An aspartate on a helix of YolD, an uncharacterized protein from the SPbeta prophage of Bacillus subtilis, lay at the heart of this site, a charged side chain among largely hydrophobic neighbours. The binder facing it was a nanobody. None of the designs was made or assayed, and both the structures and the effects on binding were computed.

Target sequence: MLRDRGTIKWTSMMLPEHLTQLKQDLIDVSKIEKPSLDDQQIEEMDILVSEALEFNKELQFKLFHNGFVENVTGRVHYINFEQQKLHVKDQNDNTVYINMNNIIGVTYND

Starting nanobody: QVQLVESGGGVVQPGRSLRLSCAASGFTLSPYVMGWYRQAPGKQRELVASIYGIGGFTYYADSVKGRFTISRDNSKNTMYLQMNSLKPEDTAVYYCAKGSLRGGGGEASVWGQGTQVTVSS

Predicted structure:
Amino acid sequence: MLRDRGTIKWTSMMLPEHLTQLKQDLIDVSKIEKPSLDDQQIEEMDILVSEALEFNKELQFKLFHNGFVENVTGRVHYINFEQQKLHVKDQNDNTVYINMNNIIGVTYND
Amino acid sequence: QVQLVESGGGVVQPGRSLRLSCAASGFTLSPYVMGWYRQAPGKQRELVASIYGIGGFTYYADSVKGRFTISRDNSKNTMYLQMNSLKPEDTAVYYCAKGSLRGGGGEASVWGQGTQVTVSS
Repeated sequence: MLRDRGTIKWTSMMLPEHLTQLKQDLIDVSKIEKPSLDDQQIEEMDILVSEALEFNKELQFKLFHNGFVENVTGRVHYINFEQQKLHVKDQNDNTVYINMNNIIGVTYND
Repeated sequence: QVQLVESGGGVVQPGRSLRLSCAASGFTLSPYVMGWYRQAPGKQRELVASIYGIGGFTYYADSVKGRFTISRDNSKNTMYLQMNSLKPEDTAVYYCAKGSLRGGGGEASVWGQGTQVTVSS
């Protein structure tokens, strides 16, 4: 039975740890699987990142982490191969660190 | 068929130099991320140096910076690793690879057969 409008007396007595678990369960249901990239897509993105570094071009990154997709825009100024991270200056000149393995797409921001 | 063929490995004394070569066939080196990796006995394969971008950006692991130089000759479709001031800890099998900017984890689409470099007194 659905209850509309008003506080359900018993639901206001929920323990905080029960609410935390329910929130986590809802997050887990909303997650998607990581999109897979083939070798050609990875190579094309690598070439594009290298060109953007050389010519100081702004990129739009599509990132996948924790089951969700997020976009970051900025200019690559350093590539850390050991940590597999890009150092990106965003539009506010803040440094953002992008894990290379999280990148599922990249385009020029024209 | 895409292939990488390495040469130039050997046994040398500490402080000496070697130059490794990697001849590519079936593709051109220039637009791709190319790298030298090494694997010592009982250790994971590690990225030593990389060359990428049309302008030839380079990367070096801290352990070899200042001693090793990666380069390429696009007219010969060949990549090189000049190894100076060799130390016993440089002893490993060295691989050239058609790699990736994601290559810190040892991922590459094409590997050479490997060439042994042994530095001992």

That aspartate, target D46, was hydrogen-bonded to S100 and the backbone of L101 in the binder's CDR3, while binder K98 formed a salt bridge with target E43. CDR1 rested on the same helix, and CDR2 reached across to target I79 and F81. Each design was built on the best one so far, the template.

## Design 1: R102F

R102F, in CDR3, left predicted affinity about the same. The arginine had lain against target I42 and M100 and hydrogen-bonded to the backbone of I103, whereas the phenylalanine settled among target M45, D46, V49 and I103. The nanobody shifted, gaining hydrogen bonds to target E43 and D46 but losing its hold on E54. These changes may have cancelled out, and the template was kept.

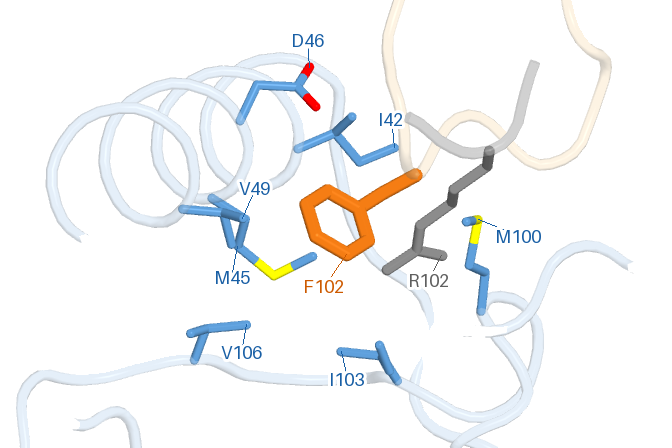
R102F, with the old side chain in gray, the new one in orange, and target residues including I42, M45, V49 and I103 in blue. Dashes in these pictures mark polar contacts in a single prediction; the text goes by what most predictions agree on, which may be fewer bonds.

## Design 2: Y32F/G55R/R102F

Y32F/G55R/R102F came out ahead in the prediction and became the template. In a shifted pose, binder F102 met target M45, D46, V49, I103 and V106. F32 in CDR1 retained the tyrosine's contacts with target E43 and I47 and added D46. R55 in CDR2 gave up the glycine's backbone hydrogen bond to target E54 and only brushed the surface. This comparison alone could not apportion the gain among the mutations.

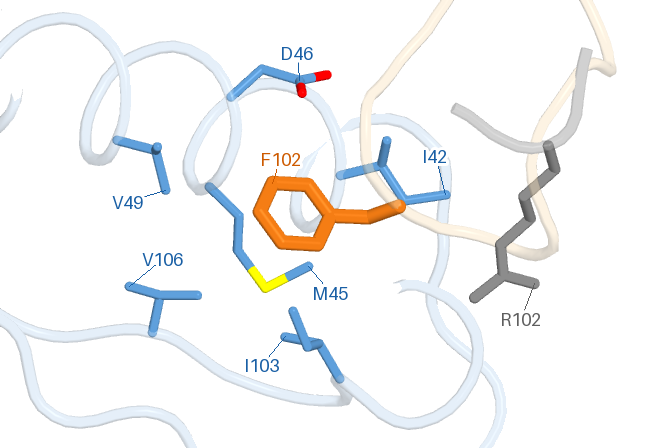
R102F beside target M45, D46, V49, I103 and V106, with the old binder superposed on the new pose.

## Design 3: F102R

The reversion F102R was predicted to impair binding and was dropped. The arginine hydrogen-bonded to the target backbone at N101 and I103, but left V49 and V106 and approached the like charge of target K34. Phenylalanine therefore mattered in this background, probably by covering the hydrophobic patch, although it had offered no advantage in the starting nanobody.

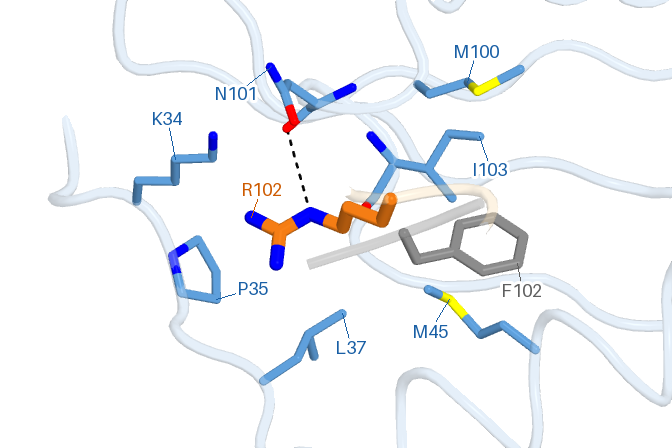
F102R with target K34, L37, M45, N101 and I103.

## Design 4: F57Y

Predicted affinity fell with F57Y in CDR2, so the template stood. Either ring lay against target L53, Y78 and I79, and the only contact lost was a hydrogen bond from binder Y52 to the backbone of target D46. A hydroxyl may have been unwelcome on this nonpolar surface, but the contacts did not settle the cause.

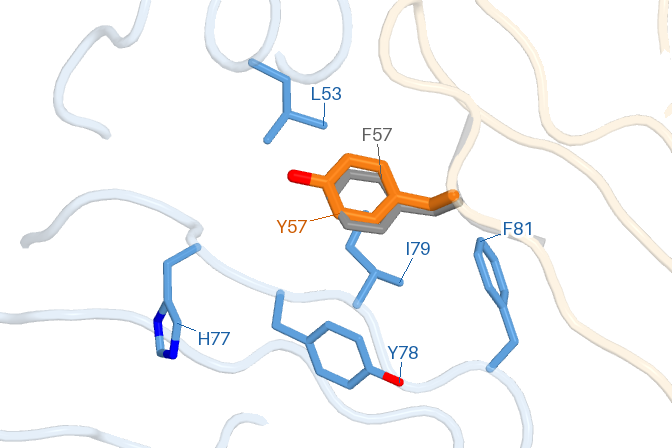
F57Y with target L53, Y78 and I79.

## Design 5: Y52L/Y59S/F102I

Y52L/Y59S/F102I was expected to be a far weaker binder and was discarded. It could not be placed reliably on the target. In the template, binder Y52 had spanned target V49, S50, L53, I79 and F81, binder Y59 had covered target F81 and E82, and binder F102 had occupied its hydrophobic patch. Removing all these rings probably cost too much packing, though no single mutation could be blamed.

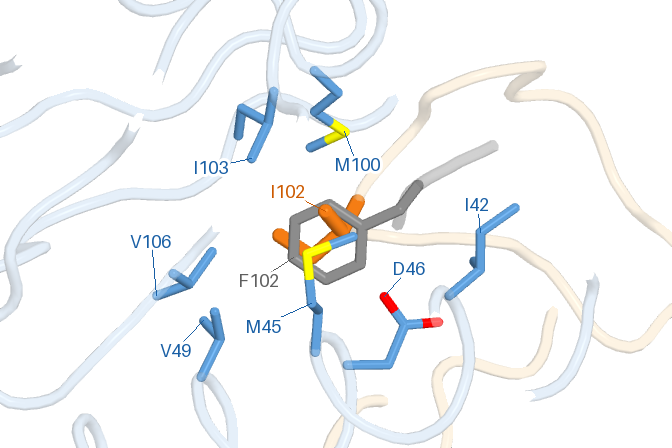
F102I with target M45, D46, V49, I103 and V106.

## Design 6: F102K

F102K came out far behind in the prediction and was not kept. The model found no dependable binding mode, leaving no new contacts to interpret. Lysine presumably brought a charge to the patch around target M45 and V49 with neither the ring's packing surface nor arginine's capacity for multiple hydrogen bonds.

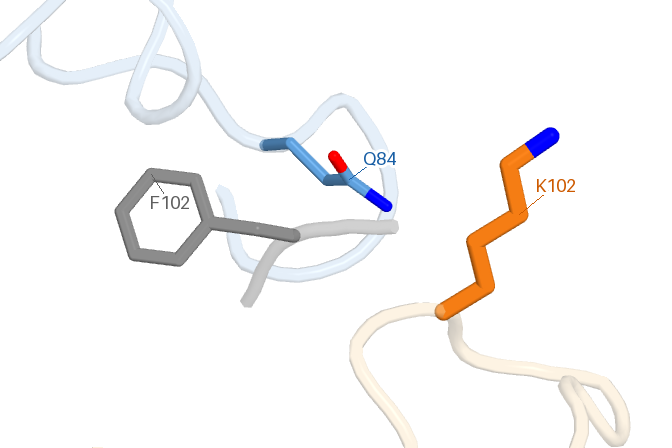
F102K with target Q84, the old binder overlaid on the new pose.

## Design 7: F57H

With F57H, predicted affinity fell sharply, and the template again stayed. The nanobody's placement was too uncertain to read. Histidine, like tyrosine, is more polar than phenylalanine, so both results suggested that the surface at target L53 and I79 preferred a purely hydrocarbon ring.

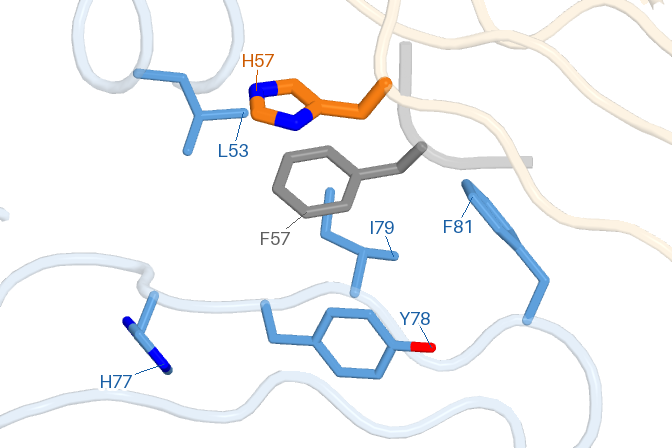
F57H with target L53, H77, Y78, I79 and F81.

## Design 8: G103R

G103R, in CDR3, was predicted to improve binding and was carried forward. Where the glycine had merely grazed target I42, the arginine lay against it and formed a salt bridge with target D39. A long aliphatic stem with a positive tip seemed well matched to that pair. Binder Y52 lost its contact with target V49 and its hydrogen bond to the D46 backbone, which made that bond a doubtful explanation for design 4.

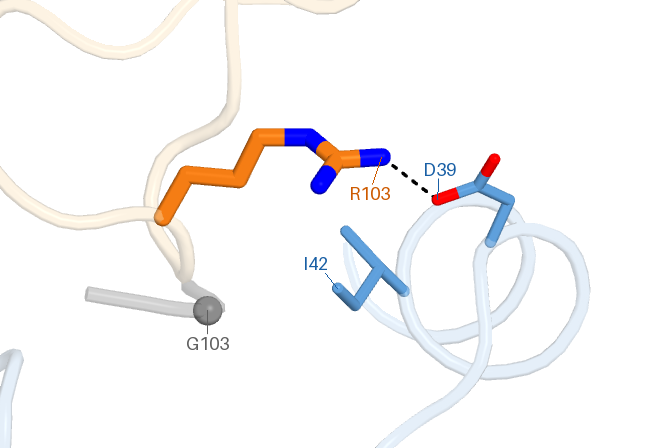
G103R with target D39 and I42.

## Design 9: Y52F/I54R/G105P

Predicted affinity rose with Y52F/I54R/G105P, which became the template. In CDR2, F52 kept the tyrosine's packing against target S50, L53, I79 and F81 without its hydrogen bond to the S50 backbone. Binder R54 only skimmed target E54, although its neighbour R55 now leaned on that glutamate. P105 in CDR3, like the glycine, hardly reached target Q84. The contacts did not explain the gain; a stiffer loop or more positive charge near an acidic surface might have contributed.

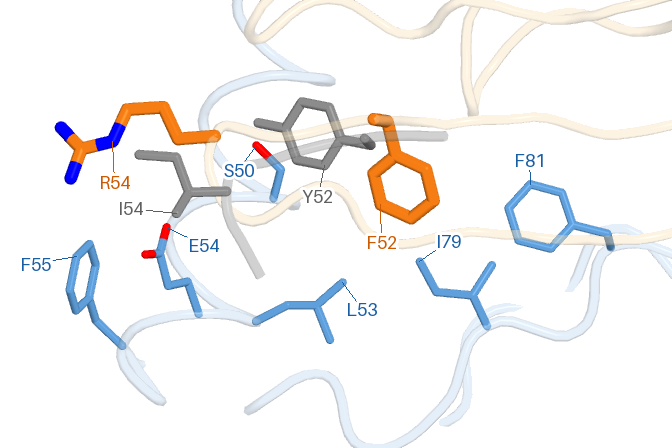
Y52F/I54R with target S50, L53, E54, I79 and F81, the old binder superposed on the new pose.

## Design 10: R103N

R103N was expected to be a weaker binder, so the arginine stayed. Asparagine lost the salt bridge to target D39 and made only glancing contact with target I42 and Q84. Like glycine, it apparently lacked the reach and charge that suited this position.

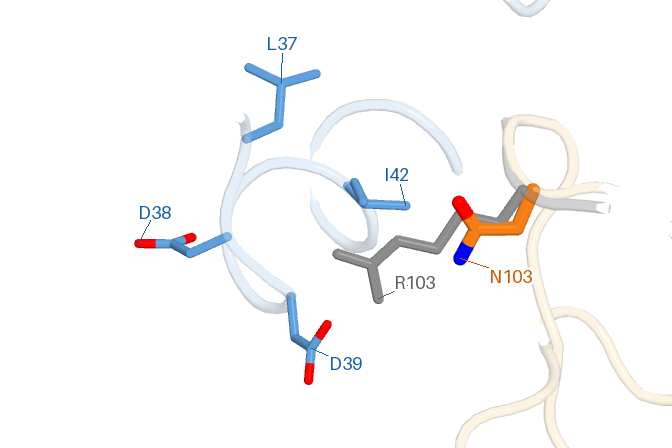
R103N with target L37, D38, D39 and I42.

## Design 11: V33L

V33L, in CDR1, came out slightly ahead in the prediction and was adopted. The longer side chain exchanged target D46 for F81, a more natural partner for leucine. Binder F52 and L101 both let go of F81, while binder F52 gained target D46, binder P105 settled on target Q84, and the backbone of binder R54 hydrogen-bonded to target S50. So much redistribution may explain the modest net gain.

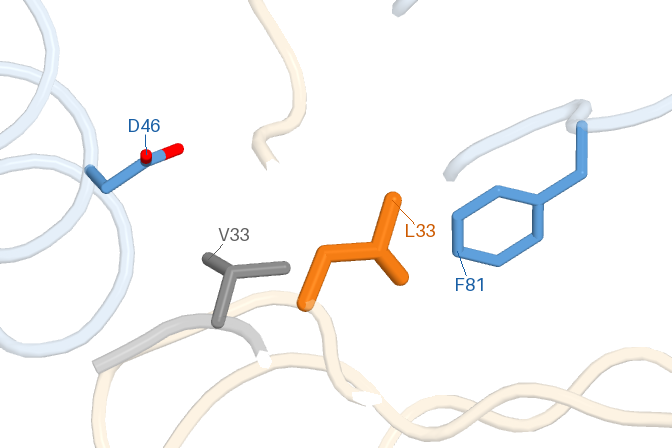
V33L with target D46 and F81.

## Design 12: F32L/G53L/S100K

F32L/G53L/S100K was predicted to impair binding severely and was set aside. Binder L32 lost the ring's contacts with target E43, D46 and I47. Binder K100, despite its complementary charge, failed to replace the serine's hydrogen bond to target D46. The new leucine at binder position 53 touched the target's own L53, and the whole pose moved. A loosened grip around D46 was a plausible cause, but the mutations were not tried separately.

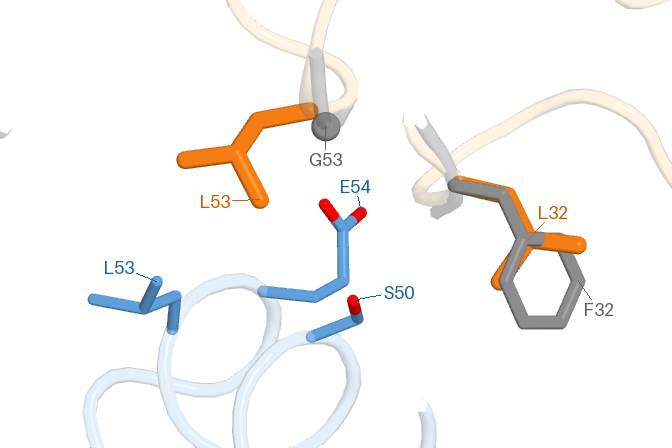
F32L/G53L with target S50, L53 and E54, the old binder overlaid on the new pose.

## Design 13: F102R

On this later template, F102R again came out behind in the prediction and was dropped. As before, the arginine bonded to the target backbone at N101 and I103, abandoned V49 and V106, and sat near K34. Binder S100 also lost its hydrogen bond to target D46. The new polar contacts apparently did not repay these losses.

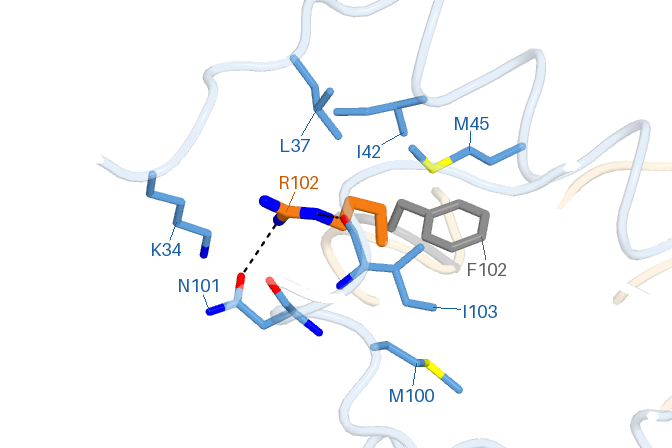
F102R with target K34, I42, N101 and I103.

## Design 14: F32W/R54D/R103G

Predicted affinity fell steeply with F32W/R54D/R103G, leaving the template unchanged. Binder W32 kept target E43 and I47 but lost D46. In the template, binder R54 had by now formed a salt bridge with target E54, and aspartate put a like charge there instead. Binder G103 gave up the bridge to target D39. Design 8 had already favored arginine over glycine there, but the shares of the other mutations remained unclear.

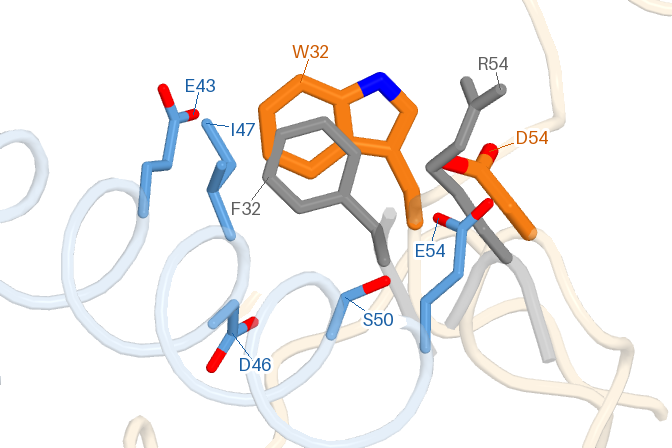
F32W/R54D with target E43, D46, I47, S50 and E54.

## Design 15: R54I

R54I came out about level in the prediction, and the template was retained. Isoleucine preserved the backbone hydrogen bond to target S50 and the packing against target E54, without the salt bridge. That bridge therefore seemed to add little, and the gain in design 9 more likely involved the other mutations.

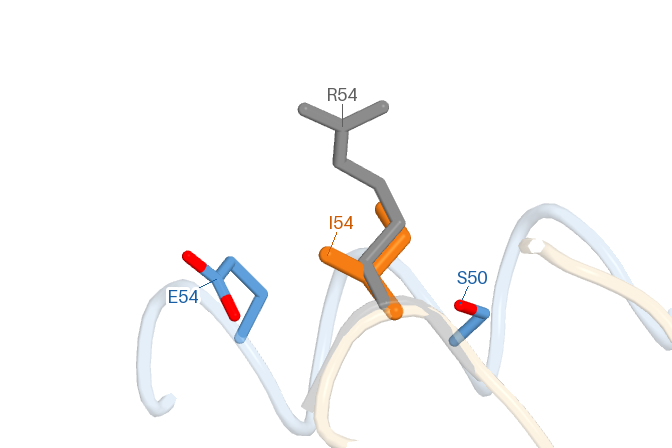
R54I with target S50 and E54.

## What the predictions favored

The best nanobody was design 11, carrying Y32F/V33L/Y52F/I54R/G55R/R102F/G103R/G105P. It was expected to be a far stronger binder than the starting one, and its interface was modelled with confidence.

Final sequence: QVQLVESGGGVVQPGRSLRLSCAASGFTLSPFLMGWYRQAPGKQRELVASIFGRRGFTYYADSVKGRFTISRDNSKNTMYLQMNSLKPEDTAVYYCAKGSLFRGPGEASVWGQGTQVTVSS

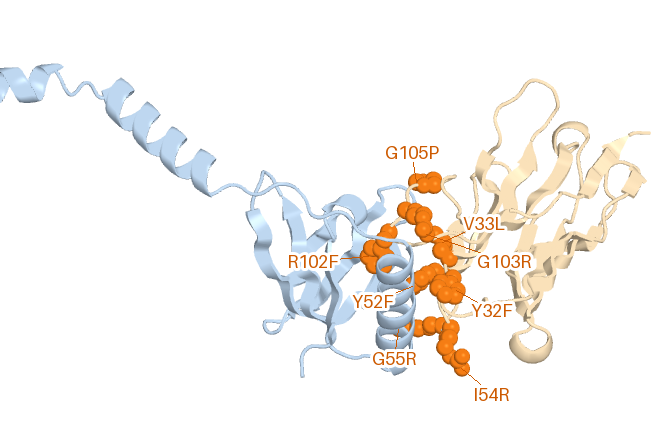
The final complex, with the target in pale blue, the binder in pale orange, and side chains that differ from the start as orange spheres.

The predictions favored hydrophobic packing around a polar anchor, in which binder S100 and the L101 backbone hydrogen-bonded to target D46, with binder K98 paired to target E43 nearby. The clearest preferences were phenylalanine at binder position 102 against target M45, V49, I103 and V106, phenylalanine at binder 57 against target L53 and I79, and arginine at binder 103 reaching target D39. Leucine at binder 33 helped slightly. Aromatic rings at binder 32, 52 and 59 completed the surface, though the evidence for them, as for S100, came from combined mutations.

The predictions disfavored polar rings at binder 57, short neutral residues at 103, and lysine at 102, where arginine also trailed on the later templates. They also went against removing several aromatic rings together, and against combinations that disturbed the D46 anchor or set an acid beside target E54. Positive charge was not rewarded everywhere on this acidic site: at binder 54, isoleucine served about as well as arginine.